# Reading a Designed Interface: A Minibinder on a Nitroreductase Domain

The surface covered here is mixed. At its centre is a helix offering proline, leucine, threonine and histidine, a largely nonpolar patch with some polar edges. On one side lie a strand carrying an exposed tryptophan and the start of another helix. Around the rim are loops rich in arginine and lysine. A binder therefore meets greasy ground in the middle and positive charge at the edges.

The target is a nitroreductase domain-containing protein from Alphaproteobacteria. The binder is a 72-residue minibinder built from three helices. All structures and binding outcomes below are computer predictions; none has been measured in a laboratory.

Target sequence: MELMDALRTRRAVRVFTGEPVDDITVEELVGAAVLAPSAVNLQPWAFAIVRGTERLHALSAEASRYALAHLPAGSPLATHVADPAFEIFHGAAALVVICAIDGERQSSEDCCLAGENFMLAAHAKGLGTCWIGLSRAWLNDPSVKAELGIPADWHPTAPIVLGHPSALPAPTPRKKIRIVWCR

Starting binder sequence: GEEEEVEKMKEKYQDFKDRLYEEGEDISKEEIDKLQNDMLDIYKKYGPDSEEVRELFKEIMDYFIDFLFDPQ

The predicted pose of the binder on its target:
């Protein structure tokens, strides 16, 4: 897939077949992520990977309960997240969590660049991804990190689900571009 | 009635998207909250007995989870 085609066609994918993604493919995608630029070339990222649709489904209940406890009671989003049919990880085959190895804002920015590389590379391989921002507070909870085996000093920054898409998403609309040609 | 309220809600939702993406408007948090609460009111009123209302609620809430928390 040509680069500009990948940029035009990459979308958040939220419907998956449930087929597994093999470890070699996940490693190749991590290999693409680490090619991202970073400040001073420090490469301040680490990867926590949860594999398997069944494992991830079990974790989705925990992540949803955590999110619900932090949403305003009775709010529209709390009502939606509380529904037993809500699936925070969309039935994906894997969750790849890009973590900053320190608490610096620059390291978090570097992880976001790695995340975009990861998502573009996955799309180029015919895979789907979605960033799951609602899960980030749960992943950063110290007891959750301990349960998952994530080192306490890692900072989950980009939680990205990965799987085989069952359908291509509709294009996401883009706003008018705001440009100032500076004097 | 249900049909009229659902139609009006769909129009509000489409107008929100048109203003955001075609017209490039900066839409306030208050307007976003109002849209969500309007849908919740319809869901509470008709949702138990209406698959259409439950599906519309899911569509709109999934959209706002994505809009607020997930890069697209």
């Amino acid at each position: 897939m040509e680069l500009m085609d990948a940029l035009r066609t990459r979308r958040a994918v939220r419907v998956f077949t449930g087929e597994p993604v093999d470890d070699i493919t996940v490693e190749e995608l991590v290999g693409a992520a680490v090619l991202a630029p970073s400040a001073v070339n420090l490469q301040p990222w680490a990867f926590a990977i949860v594999r398997g649709t069944e494992r991830l489904h079990a974790l989705s209940a925990e992540a949803s309960r955590y999110a619900l406890a932090h949403l305003p009671a009775g709010s529209p989003l709390a009502t939606h997240v509380a529904d037993p049919a809500f699936e925070i990880f969309h039935g994906a085959a894997a969750l790849v969590v890009i973590c900053a190895i320190d608490g610096e804002r620059q390291s978090s920015e570097d992880c976001c660049l790695a995340g975009e590389n990861f998502m573009l590379a996955a799309h180029a391989k015919g895979l789907g991804t979605c960033w799951i921002g609602l899960s980030r507070a749960w992943l950063n909870d110290p007891s959750v990190k301990a349960e998952l085996g994530i080192p306490a000093d890692w900072h989950p920054t980009a939680p990205i689900v990965l799987g085989h898409p069952s359908a291509l998403p509709a294009p996401t609309p883009r706003k008018k571009i705001r440009i100032v040609w500076c004097r | 009635g249900e049909e009229e309220e659902v139609e009006k809600m769909k129009e509000k939702y489409q107008d929100f998207k048109d203003r955001l993406y075609e017209e490039g408007e900066d839409i306030s948090k208050e307007e976003i909250d109002k849209l969500q609460n309007d849908m919740l009111d319809i869901y509470k009123k008709y949702g138990p007995d209406s698959e259409e209302v439950r599906e519309l609620f899911k569509e709109i809430m999934d959209y706002f989870i994505d809009f607020l928390f997930d890069p697209q």

In the starting model, binder helices 2 and 3 cover the target's central helix. Gln36, Asn37 and Leu40 lie against target Pro76, while Phe57, Met61 and Ile65 extend the contact to target Thr79, His80, Leu77 and Phe86. The binder's C-terminal end reaches target Trp131 and the arginine loop, and its first loop approaches target Pro173 and Arg178.

Each round edits the template, the best design so far. Edits are carried forward only when predicted binding improves.

## 1. Phe57 to Tyr

The edit is Phe57 to Tyr, on binder helix 3. Predicted binding is reduced, and the template stays as it was.

In the template, Phe57 lies against target Thr79 and His80. The model does not place the tyrosine reliably, so its contacts cannot be compared. The two side chains differ by one hydroxyl, and a plausible inference is that this added polarity suits the spot poorly.

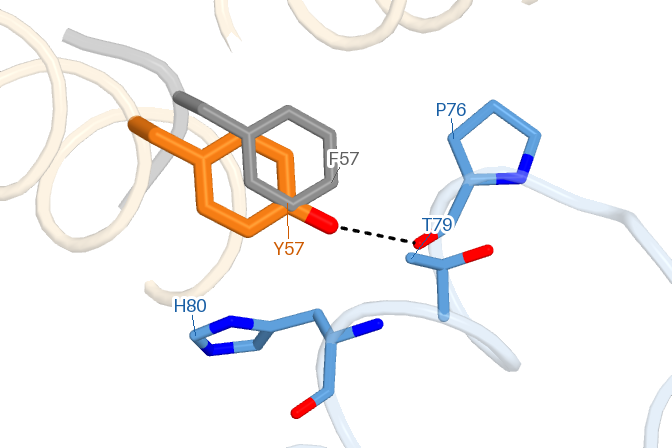
Close-up of Phe57 to Tyr, with the old side chain in gray, the new one in orange and target residues Pro76, Thr79 and His80 in blue. Throughout, dashed lines are the polar contacts of just the one model drawn; the description keeps to bonds found in a majority of the models.

## 2. Phe57 to Thr, with Gln72 to Met

This round pairs Phe57 to Thr with Gln72 to Met, at the binder's C-terminal end. Together they are expected to hurt binding, so neither is kept.

Phe57 again gives up its aromatic ring, this time for a small side chain. Gln72 had hydrogen-bonded through its backbone to target Arg10 and rested on target Thr172. The new arrangement is too uncertain to say which contacts survive. Losing bulk at 57 may contribute, but the pair cannot be separated.

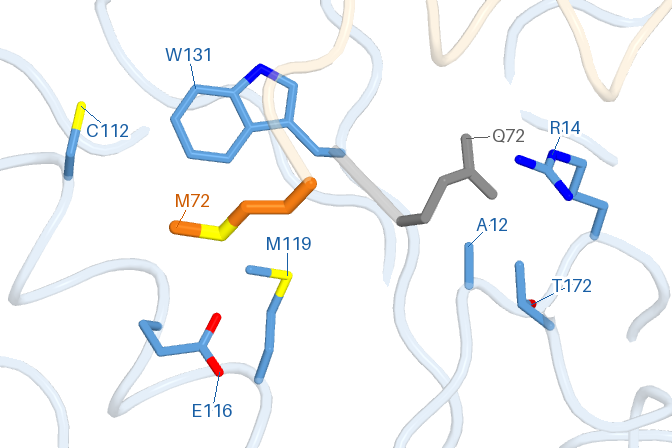
Close-up of Gln72 to Met, with target residues Ala12, Arg14, Cys112, Glu116, Met119, Trp131 and Thr172.

## 3. Gln36 to Met, with Pro71 to Lys

The edits are Gln36 to Met on helix 2 and Pro71 to Lys in the C-terminal loop. Predicted binding is improved, and both edits enter the template.

Gln36 touched only target Pro76; Met36 touches both Pro76 and target Leu77. Residue 71 lies against target Trp131 before and after. The wider nonpolar contact at 36 is a reasonable explanation, though lysine at 71 may also contribute.

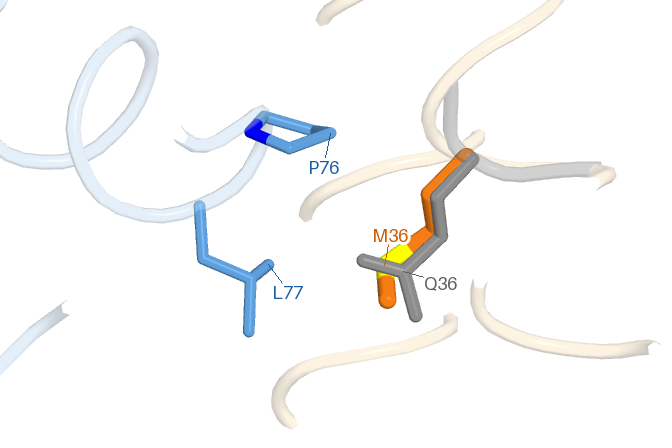
Close-up of Gln36 to Met, with target residues Pro76 and Leu77.

## 4. Leu40 to Ser, with Ile65 to Leu

Here Leu40 on helix 2 becomes Ser and Ile65 on helix 3 becomes Leu. The pair is predicted to bind less well than the template, which is left unchanged.

Leu40 spans target Pro76 and Thr79, whereas Ser40 keeps only Pro76. Leu65 retains target Leu77 and Phe86 and gains His80, but loses Leu134. Nearby, binder Asn37 also loses Pro76. Serine is smaller and more polar than leucine, which may weaken the nonpolar contact, but the change at 65 could matter too.

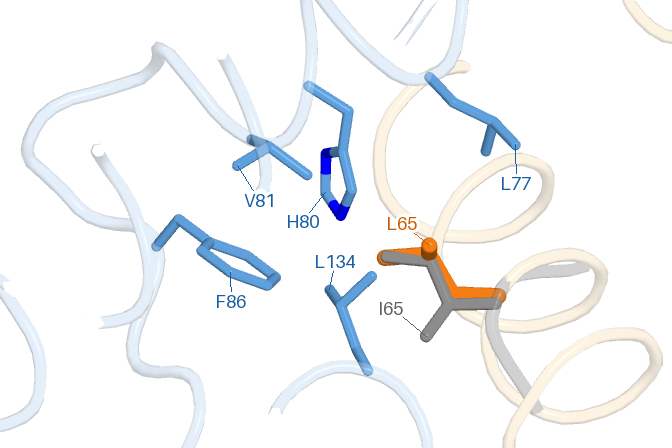
Close-up of Ile65 to Leu, with target residues Leu77, His80, Val81, Phe86 and Leu134.

## 5. Gly24 to Ser, with Leu40 to Lys

Gly24, in the binder's first loop, becomes Ser, and Leu40 becomes Lys. Predicted binding is reduced; the template does not change.

Gly24 makes only marginal contact with target Arg178, and Ser24 makes none that lasts. Lys40 keeps target Pro76 and hydrogen-bonds to the backbone of target Gly74, but gives up Thr79. Binder Tyr21 also loses target Lys175. The new hydrogen bond evidently does not rescue the pair, perhaps because a charged side chain is a poor substitute for leucine here.

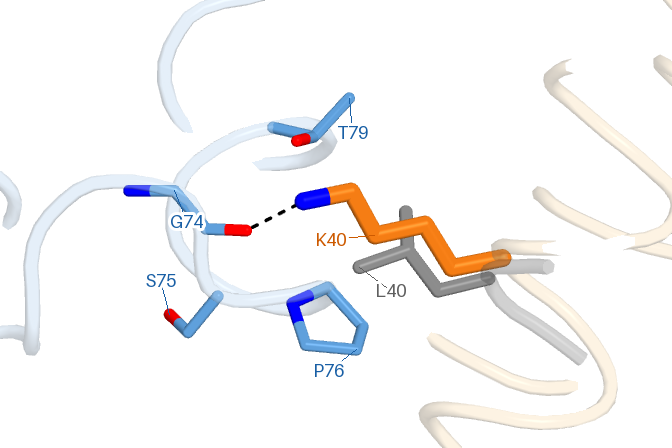
Close-up of Leu40 to Lys, with target residues Gly74, Ser75, Pro76 and Thr79.

## 6. Tyr21 to Gln, with Leu40 to His

The edits are Tyr21 to Gln in the first loop and Leu40 to His on helix 2. Predicted binding is essentially unchanged, and without a gain the template stays.

Tyr21 lies against target Pro173 and Lys175; Gln21 keeps only the proline. His40 holds target Pro76 and Thr79, adds Ser75, and hydrogen-bonds to Thr79. Elsewhere, Phe57 gains Pro76 and Phe69 gains a backbone hydrogen bond with target Gly133, while Asn37 loses Pro76 and Asp70 loses Trp131. These gains and losses may roughly cancel.

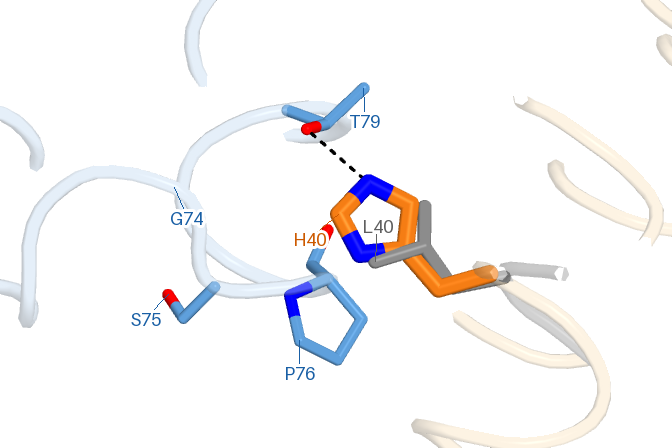
Close-up of Leu40 to His, with target residues Gly74, Ser75, Pro76 and Thr79.

## 7. Met36 to Lys

One edit is made: Met36 to Lys, on helix 2. It is expected to hurt binding, and methionine remains in the template.

Met36 reaches target Pro76 and Leu77; Lys36 keeps the proline and loses the leucine. Because this edit stands alone, the predicted loss belongs to it. The likely reason is that a charged side chain gains little beside nonpolar leucine.

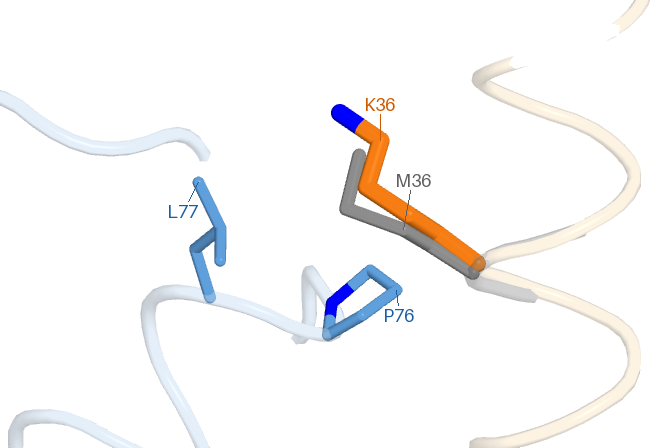
Close-up of Met36 to Lys, with target residues Pro76 and Leu77.

## 8. Met36 to Phe, with Lys71 to Arg

Met36 becomes Phe, and Lys71 in the C-terminal loop becomes Arg. Predicted binding is reduced by a large margin, and neither edit is retained.

The template has Met36 on target Pro76 and Leu77, and Lys71 against target Trp131. Neither replacement is positioned dependably in the model, so the contacts give no explanation. Nor can the loss be assigned to one edit, even though Lys to Arg preserves the charge.

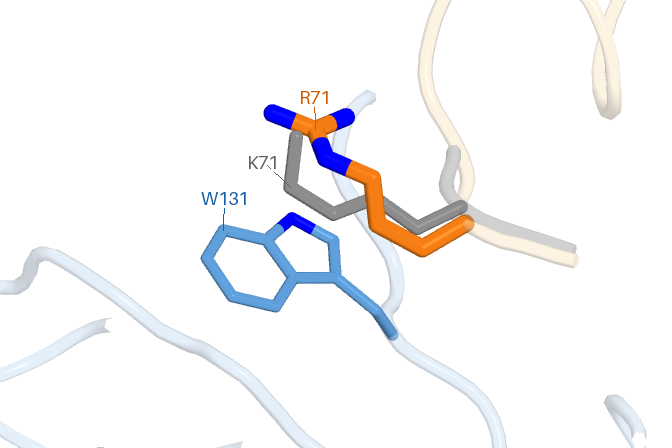
Close-up of Lys71 to Arg, with target residue Trp131.

## 9. Asp66 to Ser, with Gln72 to Asp

This round changes Asp66 on helix 3 to Ser and Gln72 at the C-terminus to Asp. Predicted binding is improved, and the template now carries both.

Asp66 formed a salt bridge with target Arg14; Ser66 hydrogen-bonds to the same arginine. Asp72 takes over the salt bridge to Arg14 and keeps its backbone hydrogen bond to target Arg10, though contact with Thr172 disappears. Tyr21 loses Lys175 as well. In effect, the negative charge moves from 66 to 72, where it may suit the arginine-rich loop better. The two edits were not tested apart.

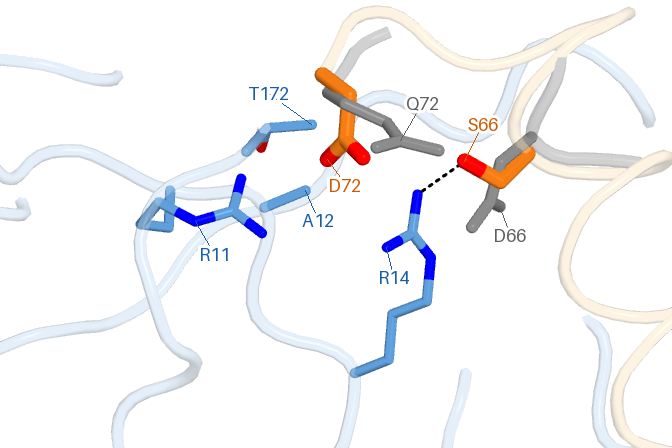
Close-up of Gln72 to Asp and Asp66 to Ser, with target residues Arg11, Ala12, Arg14 and Thr172.

## 10. Tyr21 to Met, with Lys71 to Trp

Tyr21 becomes Met and Lys71 becomes Trp. The pair is predicted to weaken binding, so the template keeps tyrosine and lysine.

Met21 still touches target Pro173. Trp71 stays against target Trp131 and adds a backbone hydrogen bond with it. Around them, Asp70 gains Cys130 but loses its hydrogen bond to the backbone of Gly133, while Asp72 exchanges its salt bridge with Arg14 for one with Arg10 and touches Arg11. The contact list shows gains as well as losses and does not clearly explain the result.

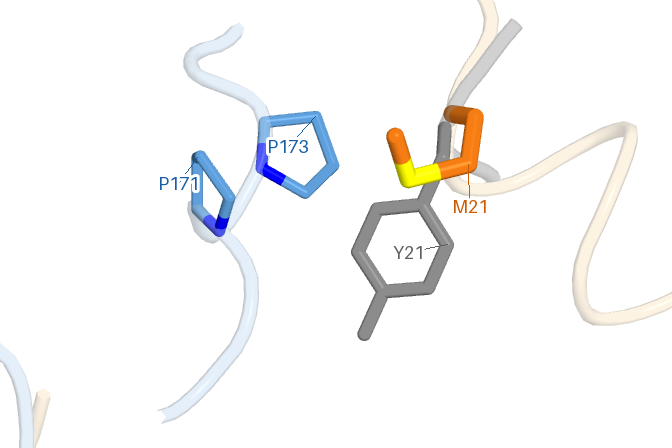
Close-up of Tyr21 to Met, with the old binder laid onto the new pose and target residues Pro171 and Pro173.

## 11. Asp26 to Glu, with Asp62 to His

The edits are Asp26 to Glu in the first loop and Asp62 to His on helix 3. Predicted binding is reduced, and both aspartates stay in the template.

Glu26 keeps the salt bridge with target Arg178, as expected from its matching charge. Asp62 hydrogen-bonds to target His80; His62 merely rests against it. Asp72 gains a hydrogen bond to the backbone of Ala12 but loses its salt bridge with Arg14. The lost polar contacts may account for the result, without showing which edit is responsible.

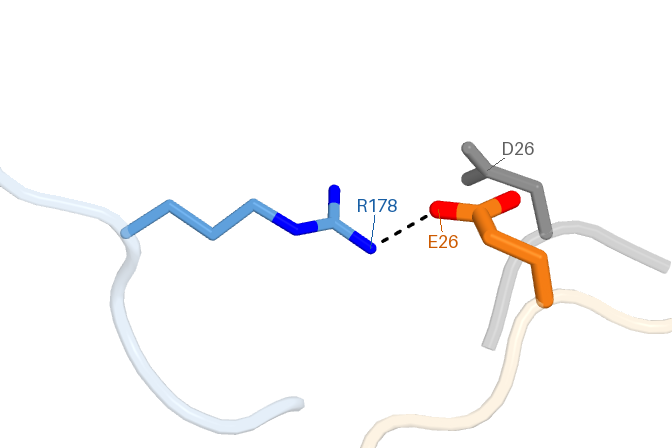
Close-up of Asp26 to Glu, with target residue Arg178.

## 12. Gly24 to His, with Met36 to Val

Gly24 becomes His and Met36 becomes Val. Together they are expected to hurt binding, and the template is unaltered.

Gly24 had a backbone hydrogen bond to target Arg178, while His24 has no lasting contact. Val36 touches target Pro76 but no longer Leu77. Tyr21 regains Lys175 and Glu23 forms a salt bridge with target Lys176, yet Asp26 loses its own with Arg178. Valine's smaller size plausibly explains the missing leucine contact, but not necessarily the whole outcome.

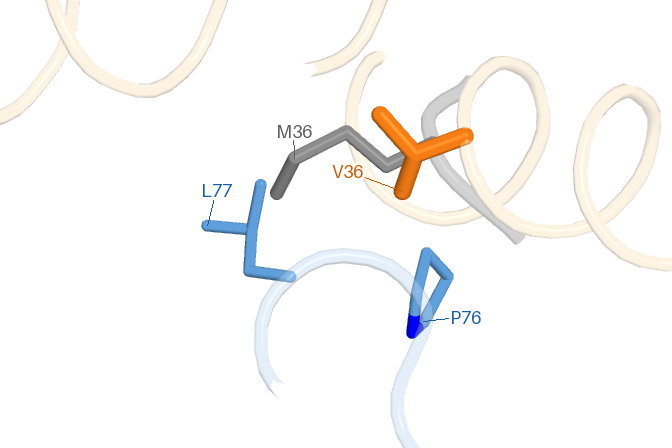
Close-up of Met36 to Val, with target residues Pro76 and Leu77.

## 13. Phe67 to Leu

The single edit is Phe67 to Leu, on helix 3. Predicted binding is improved, and leucine joins the template.

Neither side chain has a lasting contact with the target, so any benefit must be indirect. In the new model, Asp72 hydrogen-bonds to the backbone of target Ala12 and to Thr172, while Asp26 loses its salt bridge with Arg178. The contacts do not show how position 67 would cause these shifts.

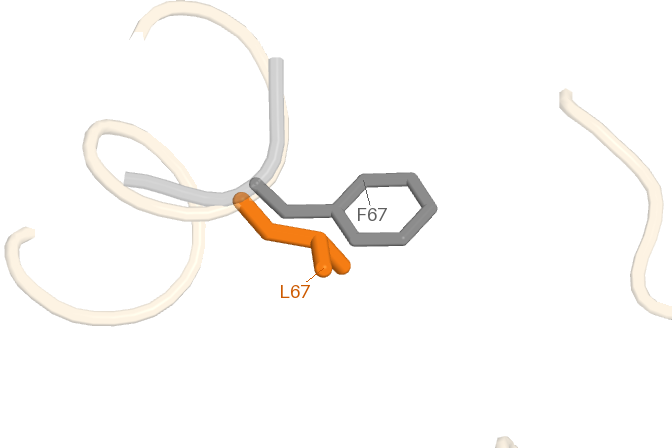
Close-up of Phe67 to Leu, where no target residue is close enough to be drawn.

## 14. Lys29 to Asp, with Phe57 to Tyr

Lys29 on helix 2 becomes Asp, and Phe57 again becomes Tyr. Predicted binding is much reduced, and the template is retained.

Residue 29 has no lasting target contact in either form. Tyr57 makes only faint contact with target Pro76, Thr79 and His80. Leu20 gains Lys175, Asp26 regains Arg178 and Ile65 gains His80, but Tyr43 loses Thr79, Lys58 loses His80 and Ile65 loses Leu134. The weakened contact on the central helix fits the prediction, although Lys29 to Asp may share the blame.

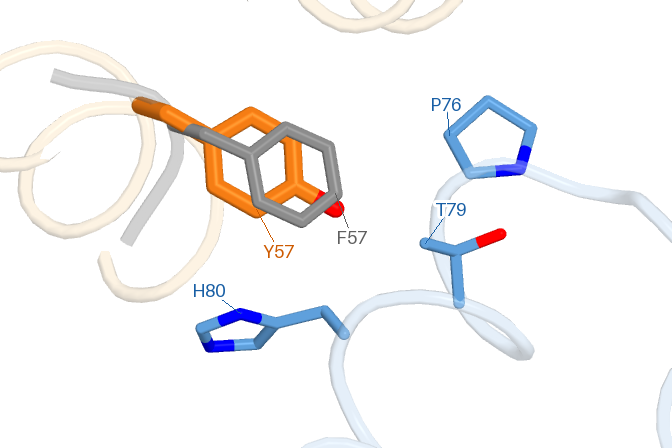
Close-up of Phe57 to Tyr, with target residues Pro76, Thr79 and His80.

## 15. Glu2 to Met, with Phe57 to Tyr

Glu2 on helix 1 becomes Met, alongside Phe57 to Tyr. Once more, binding is predicted to be far weaker, and neither edit is carried forward.

Residue 2 does not touch the target before or after. Tyr57 keeps His80 but loses Thr79. Gains by Leu20 on Lys175, Asp26 on Arg178 and Met61 on Leu77 come with the same losses at Tyr43, Lys58 and Ile65 as in the previous round. Tyrosine's added polarity remains a plausible factor, but this pair does not isolate it.

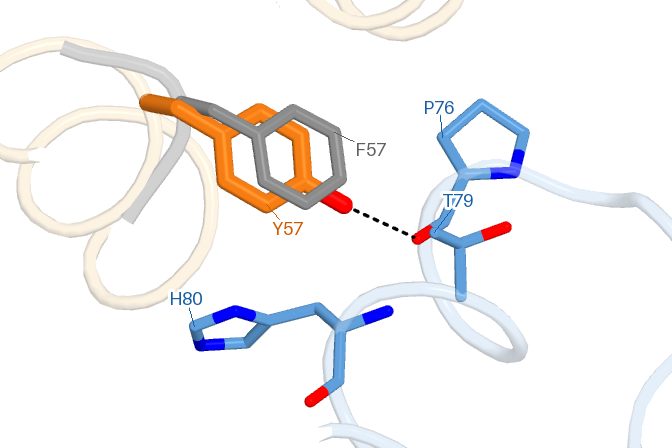
Close-up of Phe57 to Tyr, with target residues Pro76, Thr79 and His80.

## The best design

The overall best is the template from round 13. It differs from the start by Gln36 to Met, Asp66 to Ser, Phe67 to Leu, Pro71 to Lys and Gln72 to Asp, and its predicted binding is far better.

Best binder sequence: GEEEEVEKMKEKYQDFKDRLYEEGEDISKEEIDKLMNDMLDIYKKYGPDSEEVRELFKEIMDYFISLLFDKD

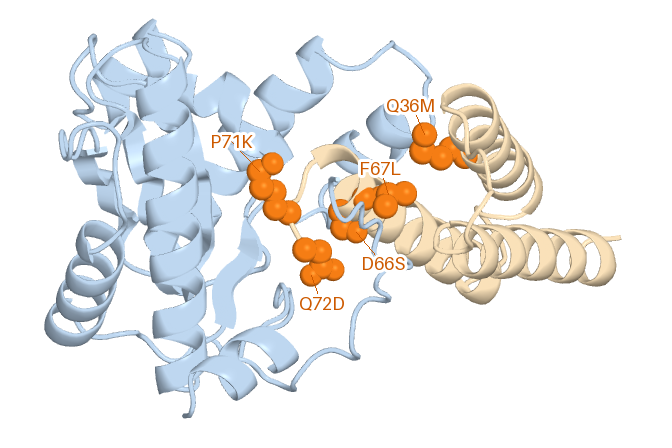
The whole final complex, with the target in pale blue, the binder in pale orange and the side chains that differ from the start as orange spheres.

## What this target wants from a binder

The predictions favor a nonpolar core over the target's central helix. Position 36 needs a nonpolar side chain that reaches both Pro76 and Leu77. Methionine does so; lysine alone is expected to hurt, and valine and phenylalanine fare poorly in pairs. At 40, leucine is a sound choice. Serine and lysine appear in weaker pairs, though histidine is tolerated alongside Gln21. Position 57 favors phenylalanine: tyrosine is predicted to hurt even alone. Ile65 also belongs to this core, but its one replacement was tested only beside Ser40.

At the rim, the target's positive loops favor acidic partners. Asp72 is the best-supported example, although it arrived together with Ser66. Asp62 appears useful opposite His80, with the caution that its replacement was also paired. Lysine at 71 is compatible with Trp131, while arginine and tryptophan there occur only in weaker pairs.

Avoid putting charge against Leu77 or polarity at 57, and do not assume that an extra hydrogen bond will repay a lost nonpolar contact. Finally, consider residues away from the interface: Phe67 to Leu is predicted to help without touching the target at all.